Review of a minibinder against an E2 ubiquitin-conjugating enzyme

The target, an E2 ubiquitin-conjugating enzyme: SLLPVRKLQEDPPAGVSGAPSENNIMVWNAVIFGPEGTPFEDGTFKLIVEFTEEYPNKPPTVRFVSKMFHPNVYADGSICLDILQNRWSPTYDVSSILTSIQSLLDEPNPNSPANSQAAQLYQENKREYEKRVSAIVEQSWRDS

The starting design, a 63-residue minibinder: NSARAYFDRYARILEKRGFPEALAEYYELVEEADDDEDELFERFFELIEFVRQEIRRERRRRR

Here is the predicted structure of the unmutated complex.
Amino acid sequence: SLLPVRKLQEDPPAGVSGAPSENNIMVWNAVIFGPEGTPFEDGTFKLIVEFTEEYPNKPPTVRFVSKMFHPNVYADGSICLDILQNRWSPTYDVSSILTSIQSLLDEPNPNSPANSQAAQLYQENKREYEKRVSAIVEQSWRDS
Amino acid sequence: NSARAYFDRYARILEKRGFPEALAEYYELVEEADDDEDELFERFFELIEFVRQEIRRERRRRR
């Protein structure tokens, strides 16, 4: 299997970056900045990417470590996203995965609800949705 | 330079959101790496966590 160590993000696209952890090259720490012009703007969200020896034939697991409030993100930080499941391609690298997750922040998928409260607010009460998102954005600047 | 773009974006966030002491600390940490961009990428989580601690201190003092 291919090890992910070679794919350091030298040119971070659109405010995403990731690097292998010091103790385990199969576990990466990642950061996604919330997209400008969205409720997530300037959020500094930490994620963990865990590879197996089946990578790139199977996707890594990816989860938010930072507290998150989003229709497609479970309470434990795991992410309901098709490219991490049935739409995986061996050609995807860490950069493309993180960029897709960043895009998901701005474009929730109504067909993959992982957080029913966030999904309901997104559809029915955008003002309250944005207040809840603003709170986790502020929290992302301080939480380890 | 792609590493520069990443670091500049974090600096802009710290400035825009009103964390001037954290921003100053961030620049000192980047300067200590002495333009070794590979080292900064390998340590960027340590760098951000250190800055987050300073942000917590700034917000407490200003409130």
């Amino acid at each position: 299997s291919l090890l992910p160590v070679r794919k350091l993000q030298e040119d971070p696209p659109a405010g995403v970056s990731g690097a292998p952890s010091e103790n385990n090259i199969m576990v990466w720490n990642a950061v996604i900045f919330g997209p400008e012009g969205t409720p997530f703007e300037d959020g500094t969200f930490k994620l963990i990417v865990e590879f197996t020896e089946e990578y790139p034939n199977k996707p890594p697991t990816v989860r938010f470590v930072s507290k998150m409030f989003h229709p497609n993100v479970y309470a434990d930080g795991s992410i309901c996203l098709d490219i991490l499941q049935n739409r995986w391609s061996p050609t995807y690298d860490v950069s493309s995965i993180l960029t897709s997750i960043q895009s998901l922040l701005d474009e929730p998928n109504p067909n993959s609800p992982a957080n029913s409260q966030a999904a309901q607010l997104y559809q029915e009460n955008k003002r309250e949705y944005e207040k809840r998102v603003s709170a986790i954005v502020e929290q992302s600047w301080r939480d380890s | 330079n792609s590493a520069r773009a990443y670091f500049d974006r974090y600096a802009r966030i710290l400035e825009k959101r009103g964390f001037p002491e954290a921003l100053a600390e961030y620049y000192e940490l980047v300067e200590e790496a002495d333009d070794d961009e590979d080292e900064l990428f390998e340590r960027f989580f340590e760098l951000i966590e250190f800055v987050r601690q300073e942000i917590r201190r700034e917000r407490r003092r200003r409130r």

The site spans target strands carrying Ser17, Val31, Phe33 and Thr44, the acidic pair Glu41 and Asp42, and a helical stretch from Ser140 to Arg142. The binder meets it mainly with helices 1 and 3. All structures and binding outcomes here are computed, not measured. Each round makes substitutions in the incumbent, the best design so far, and is compared with it.

For the F45Y+E49I variant, the interface is predicted to bind worse. Binder Phe45 rests on target Asn29, Ala30 and Val31, while binder Glu49 only grazes target Ser144. A hydroxyl may fit poorly on that strand, but the variant has no reliable pose and either substitution could be responsible.

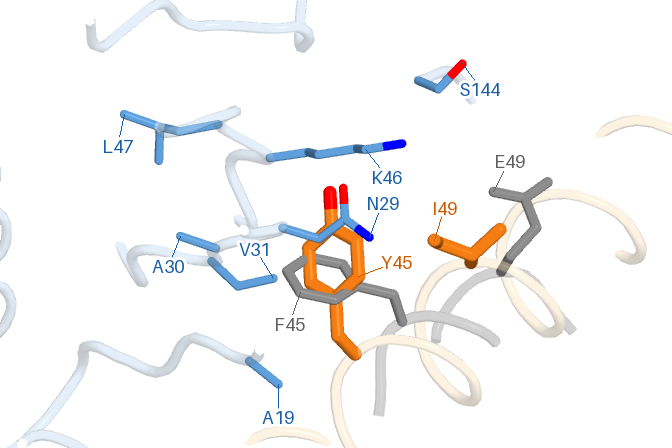
F45Y+E49I near target Asn29, Ala30, Val31 and Ser144, with old side chains gray, new ones orange and target residues blue. Only one of the repeated predictions is pictured each time, with dashes for its possible hydrogen bonds; the description keeps to bonds found in a majority of the models.

Summed up briefly, the prediction for F44Q+R56W is far worse. In helix 3, binder Phe44 lies against target Ser17, and binder Arg56 hydrogen-bonds to the backbone of target Arg142. Losing either aromatic packing or that bond could explain why the model cannot place the variant with confidence.

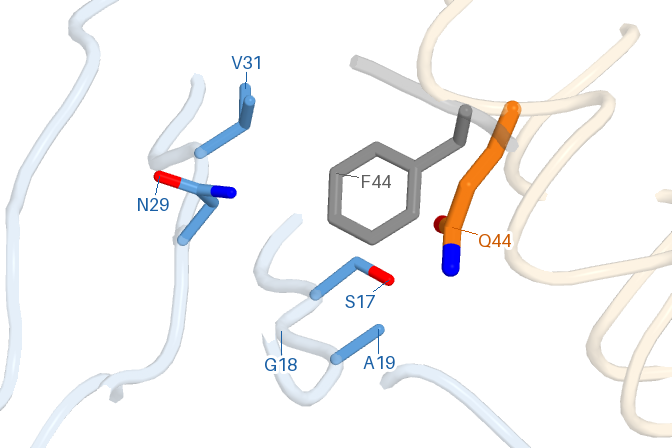
F44Q laid onto the incumbent's pose, near target Ser17, Ala19 and Val31.

Introduce F41H+E49V and what you get is a predicted decline in binding. Binder Phe41, which leans on target Gln9, becomes smaller and more polar, while position 49 takes a branched side chain that helices tend to disfavor. The pose is too uncertain to show which matters.

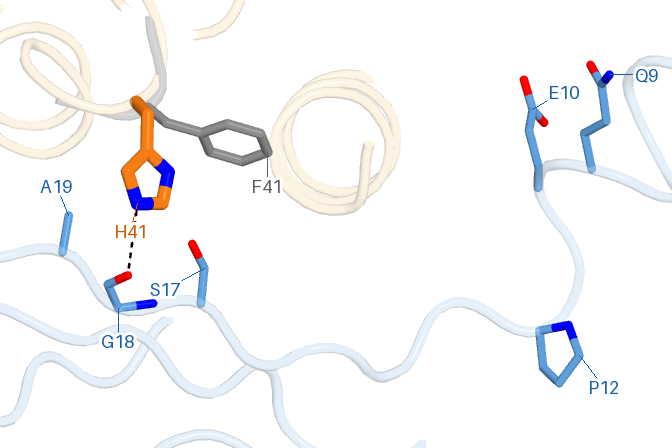
F41H near target Gln9, Glu10 and Pro12.

With R52Y+I55T in place, the target is predicted to be engaged less well than by the incumbent. Binder Arg52 hydrogen-bonds to the backbone of target Thr44, Ser140 and Asp143, and binder Ile55 brushes target Trp141. A rigid ring may be unable to follow those polar groups, though no dependable pose emerges.

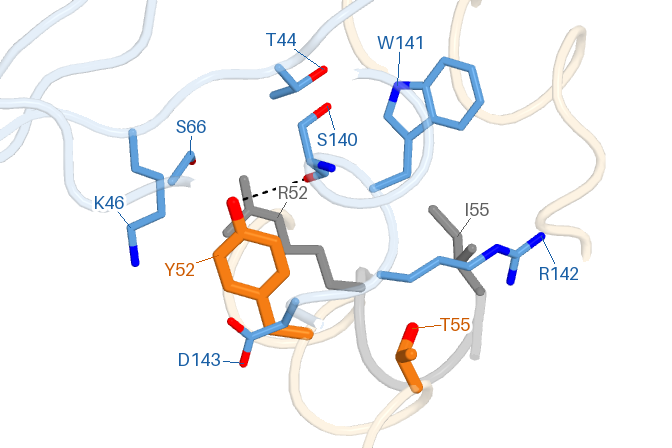
R52Y+I55T near target Thr44, Ser140, Trp141, Arg142 and Asp143.

The R17L variant is predicted to bind far worse. Binder Arg17, in helix 1, forms a salt bridge with target Asp42 and lies against target Trp141. Leucine keeps hydrocarbon bulk but loses charge and reach, and the docking becomes uncertain. This lone substitution suggests that the spot needs a long, positive side chain.

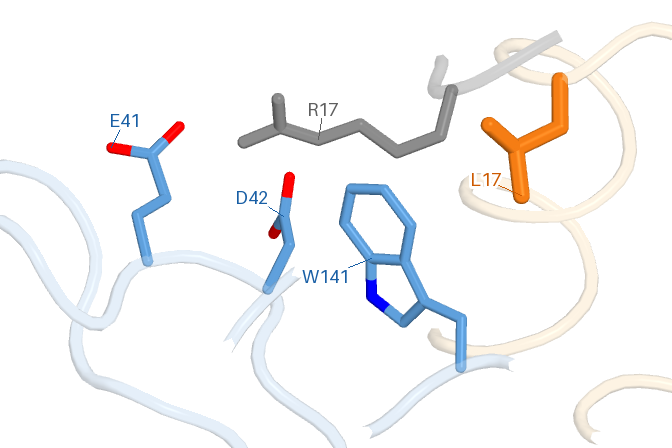
R17L laid onto the incumbent's pose, near target Glu41, Asp42 and Trp141.

In a word, the forecast for R9Q+R17I is worse. Binder Arg9 hydrogen-bonds to the backbone of target Ala14 and Gly34 and covers target Phe33. The variant finds no settled pose. Removing the binder's Arg17 charge again could suffice, so little is learned about position 9.

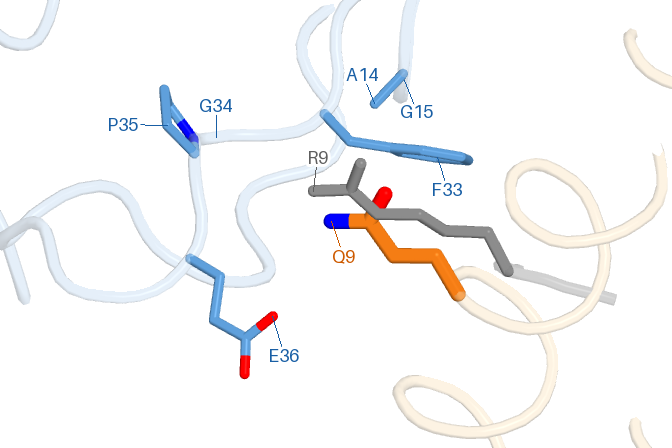
R9Q near target Ala14, Phe33 and Gly34.

Make Y6A and modelled binding declines. Binder Tyr6, in helix 1, sits against target Ser17 and Phe33. A methyl group cannot cover the same surface, which probably explains why the placement becomes unreliable.

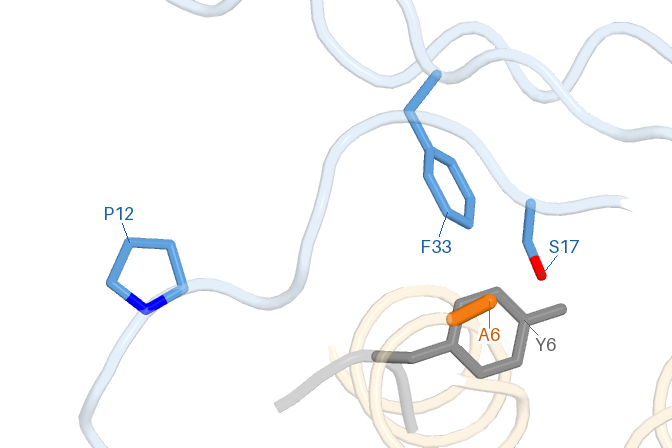
Y6A near target Pro12, Ser17 and Phe33.

With S2E+R59S, the target is predicted to be engaged better than by the incumbent. Binder position 2 gives up a hydrogen bond to the backbone of target Glu10 and only skims target Pro12. Binder Arg59 pairs with target Glu138 but sits close to target Arg142, whereas serine hydrogen-bonds to that arginine. Relief of like-charge repulsion is plausible, though not isolated. Both substitutions carry forward.

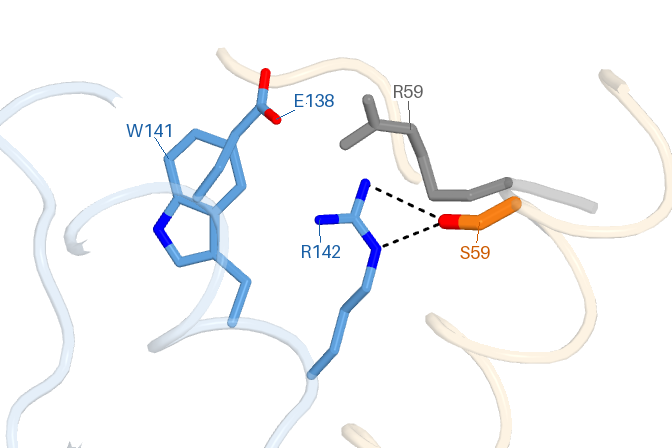
R59S near target Glu138, Trp141 and Arg142.

For R52Q, the interface is predicted to bind better. Of the arginine's backbone hydrogen bonds, binder Gln52 keeps only the one to target Ser140, but it adds a bond to target Lys46 and packs against target Trp141. Binder Ile48 also settles onto target Thr44. A neutral amide probably suits the space between target Lys46 and Arg142 better than another positive charge. This becomes the incumbent.

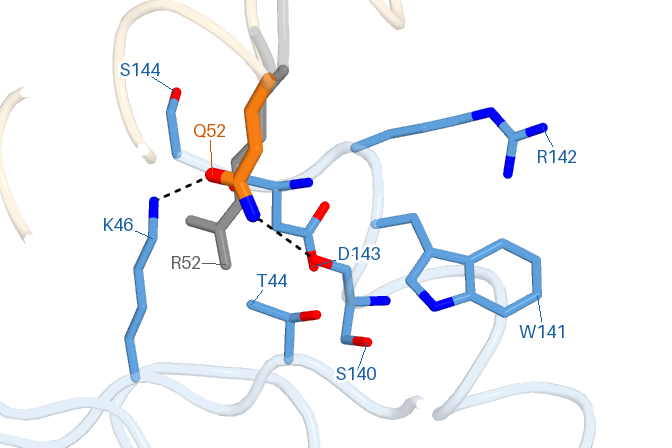
R52Q near target Thr44, Lys46, Ser140, Trp141 and Arg142.

The computed verdict on Y10F+I13L is far worse. Binder Tyr10 and Ile13 both press on target Phe33, and the isoleucine also meets target Asp42. Dropping a hydroxyl and moving a branch look conservative, yet no trustworthy pose survives. The fit around this ring may be exacting.

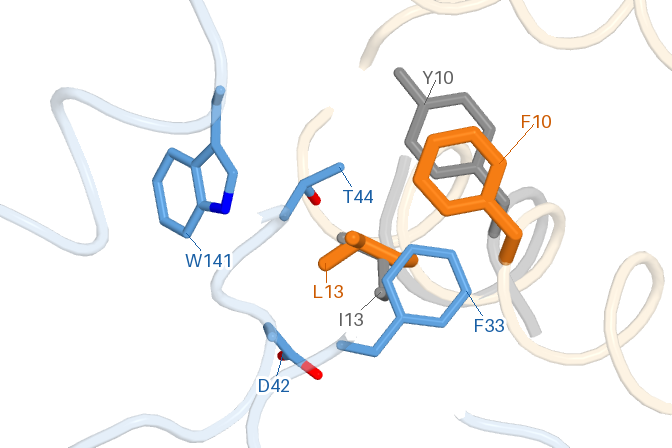
Y10F+I13L laid onto the incumbent's pose, near target Phe33, Asp42 and Thr44.

Introduce I48M+I55Q and predicted binding falls steeply. In the incumbent, binder Ile48 rests on target Val31 and Thr44, and binder Ile55 on target Trp141. Compact hydrophobic groups may suit these surfaces better than flexible or polar ones, but the model cannot dock the variant convincingly.

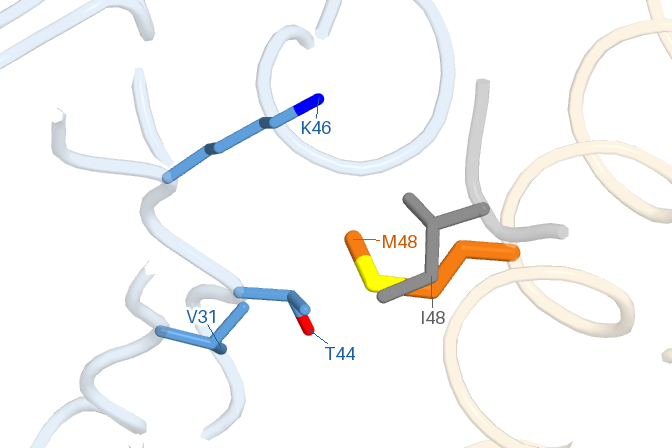
I48M near target Val31, Thr44 and Lys46.

With E42P+R56E in place, the target is predicted to be engaged about as well as by the incumbent. Binder position 42 grazes target Ala19 either way. Binder Glu56 loses the backbone bond to target Arg142, while binder Gln52 and Gln53 gain packing on target Arg142 and Asp143 respectively, perhaps compensating. That bond appears replaceable, but the incumbent stays.

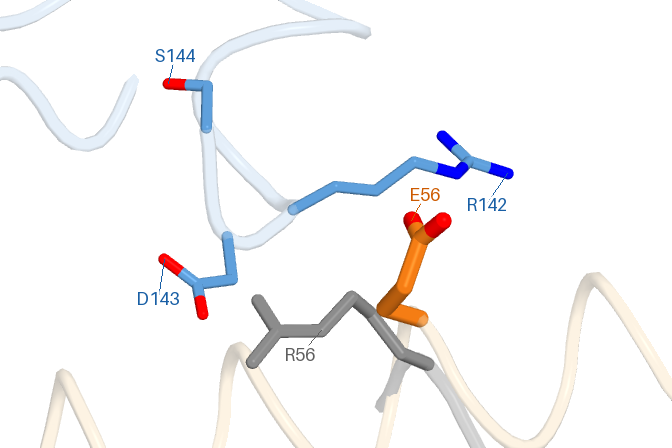
R56E near target Arg142, Asp143 and Ser144.

The R9L+E28K variant is predicted to bind far better. Binder Leu9 gives up the backbone bond to target Gly34 and packs against target Pro13 as well as Phe33, a nonpolar pairing that should suit leucine. Binder Tyr6 gains a backbone hydrogen bond to target Gly15, and binder Arg17 a salt bridge to target Glu41. Binder position 28, in helix 2, makes no lasting target contact before or after, so Leu9 is the likelier cause, though untested alone. Both carry forward.

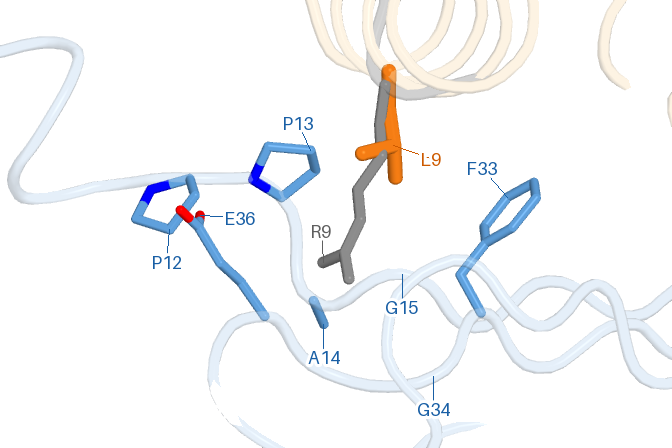
R9L near target Pro12, Pro13, Phe33 and Gly34.

F45M, put briefly, is predicted to be far worse. Binder Met45 still reaches target Asn29, Ala30 and Val31 but misses Lys46. Binder Phe41 gains target Ser17, while binder Ala5 slips off target Pro13 and binder Gln52 off target Trp141. The flat phenyl ring seems to set the seating of the whole binder.

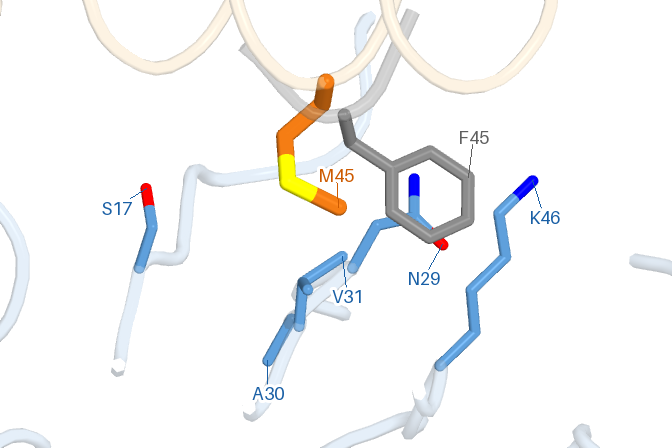
F45M near target Asn29, Ala30, Val31 and Lys46.

Make Y10F+E42R and what follows is a large predicted loss of binding. Binder Tyr10 lies on target Phe33, while binder Glu42 hardly meets target Ala19, and the variant's pose is unresolved. A second loss involving Y10F casts suspicion on removing the hydroxyl, but no hydrogen bond explains it, and the charge reversal could contribute.

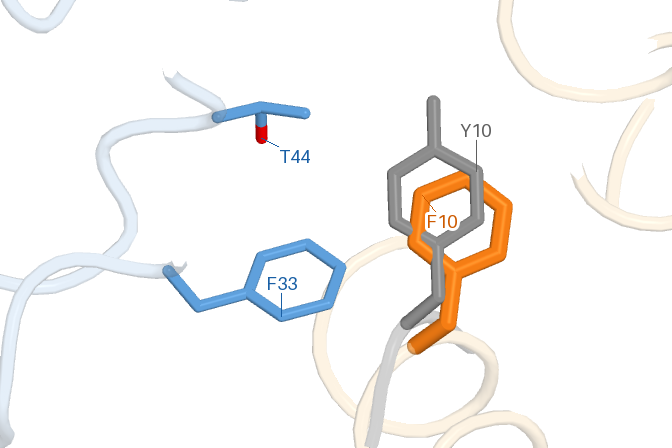
Y10F laid onto the incumbent's pose, near target Phe33 and Thr44.

With K16R+Q52Y, the target is predicted to be engaged far less well than by the incumbent. Binder Lys16 forms salt bridges with target Glu41 and Asp42, and arginine keeps that charge. Tyrosine removes the binder's Gln52 amide, which bonds to target Lys46 and Ser140. As in the earlier round with tyrosine here, the docking is doubtful, so the ring is the stronger suspect, though never isolated.

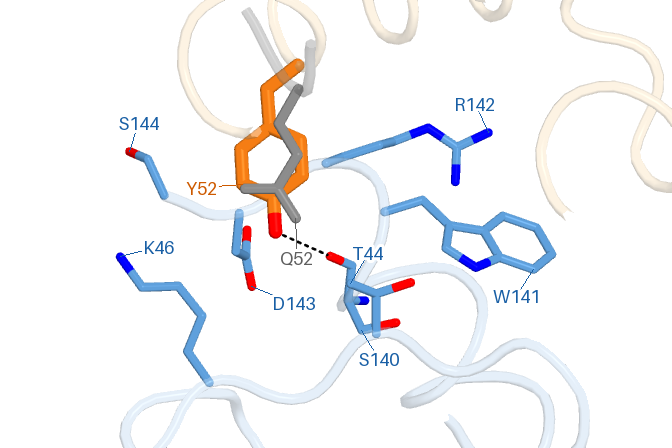
Q52Y near target Lys46, Ser140, Trp141 and Arg142.

For D38I+E49D, the interface is predicted to bind far worse. Binder position 38 has no persistent target contact in either form, and binder Asp49 keeps the salt bridge that Glu49 now makes with target Lys46. Binder Phe45, however, leaves that lysine and picks up target Ser17, Gly18 and Ala19. The shorter acid may pull the packing askew, or Ile38 may disturb the binder's own helix.

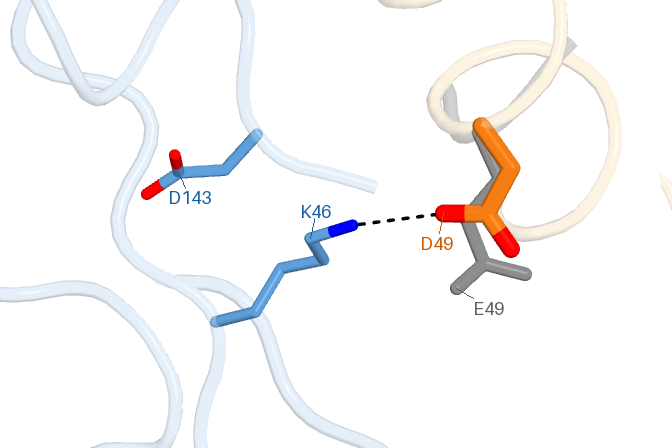
E49D near target Lys46 and Asp143.

The prediction for Y6A, made on the current incumbent, is far worse. Binder Tyr6 now packs on target Pro13, Gly15 and Val16 and hydrogen-bonds to the backbone of the latter two. Alanine merely brushes target Phe33. Binder Phe45 also loses target Val31, as binder Phe44 moves onto it and Ser17. Both alanine rounds suggest that the tyrosine anchors helix 1.

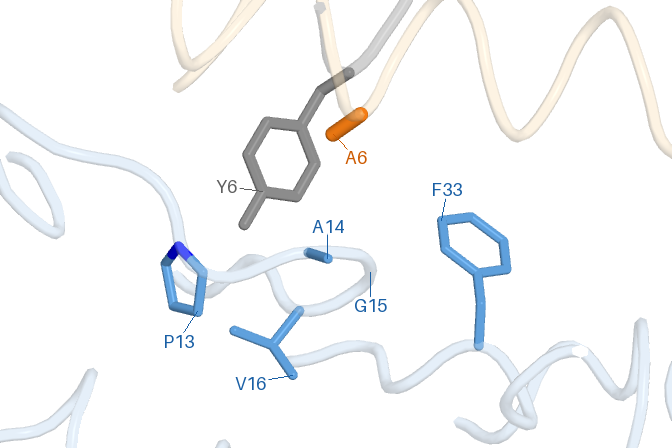
Y6A near target Pro13, Gly15, Val16 and Phe33.

The best design overall carries S2E+R9L+E28K+R52Q+R59S. It has a confidently modelled interface and is predicted to bind far better than the start.

Its sequence: NEARAYFDLYARILEKRGFPEALAEYYKLVEEADDDEDELFERFFELIEFVQQEIRRESRRRR

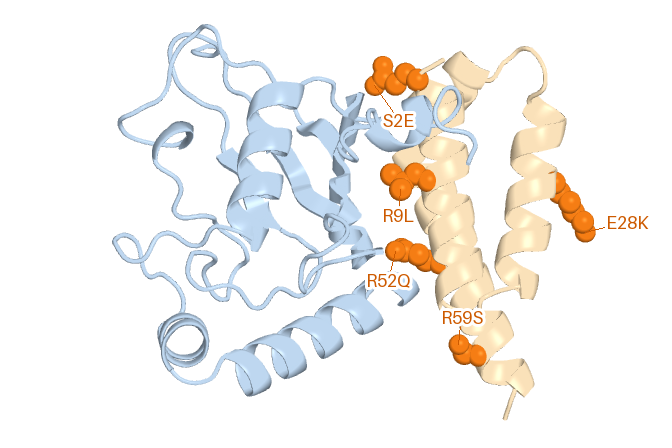
The final complex, target pale blue and binder pale orange, with side chains that differ from the start as orange spheres.

The predictions favor close nonpolar packing over target Pro13, Val31 and Phe33. Single substitutions support tyrosine at binder position 6, offering both a ring and hydrogen bonding, and phenylalanine at 45. Paired substitutions, less conclusively, favor binder Leu9 and keeping Tyr10, Ile13, Phe44, Ile48 and Ile55.

Around that packing, the predictions favor matching the target's local charge. Target Glu41 and Asp42 are met by binder Lys16 and Arg17, with the arginine the better established. Target Lys46 pairs with binder Glu49 and the neutral amide of binder Gln52, and a small polar residue at binder position 59 appears to suit target Arg142. Binder position 56 seems to tolerate some change.

The models argue against truncating binder Tyr6, making position 17 aliphatic, or trading the ring at 45 for a flexible chain. More tentatively, they disfavor tyrosine at 52, phenylalanine at 10, and arginine at 52 or 59, close to the target's own positive charges.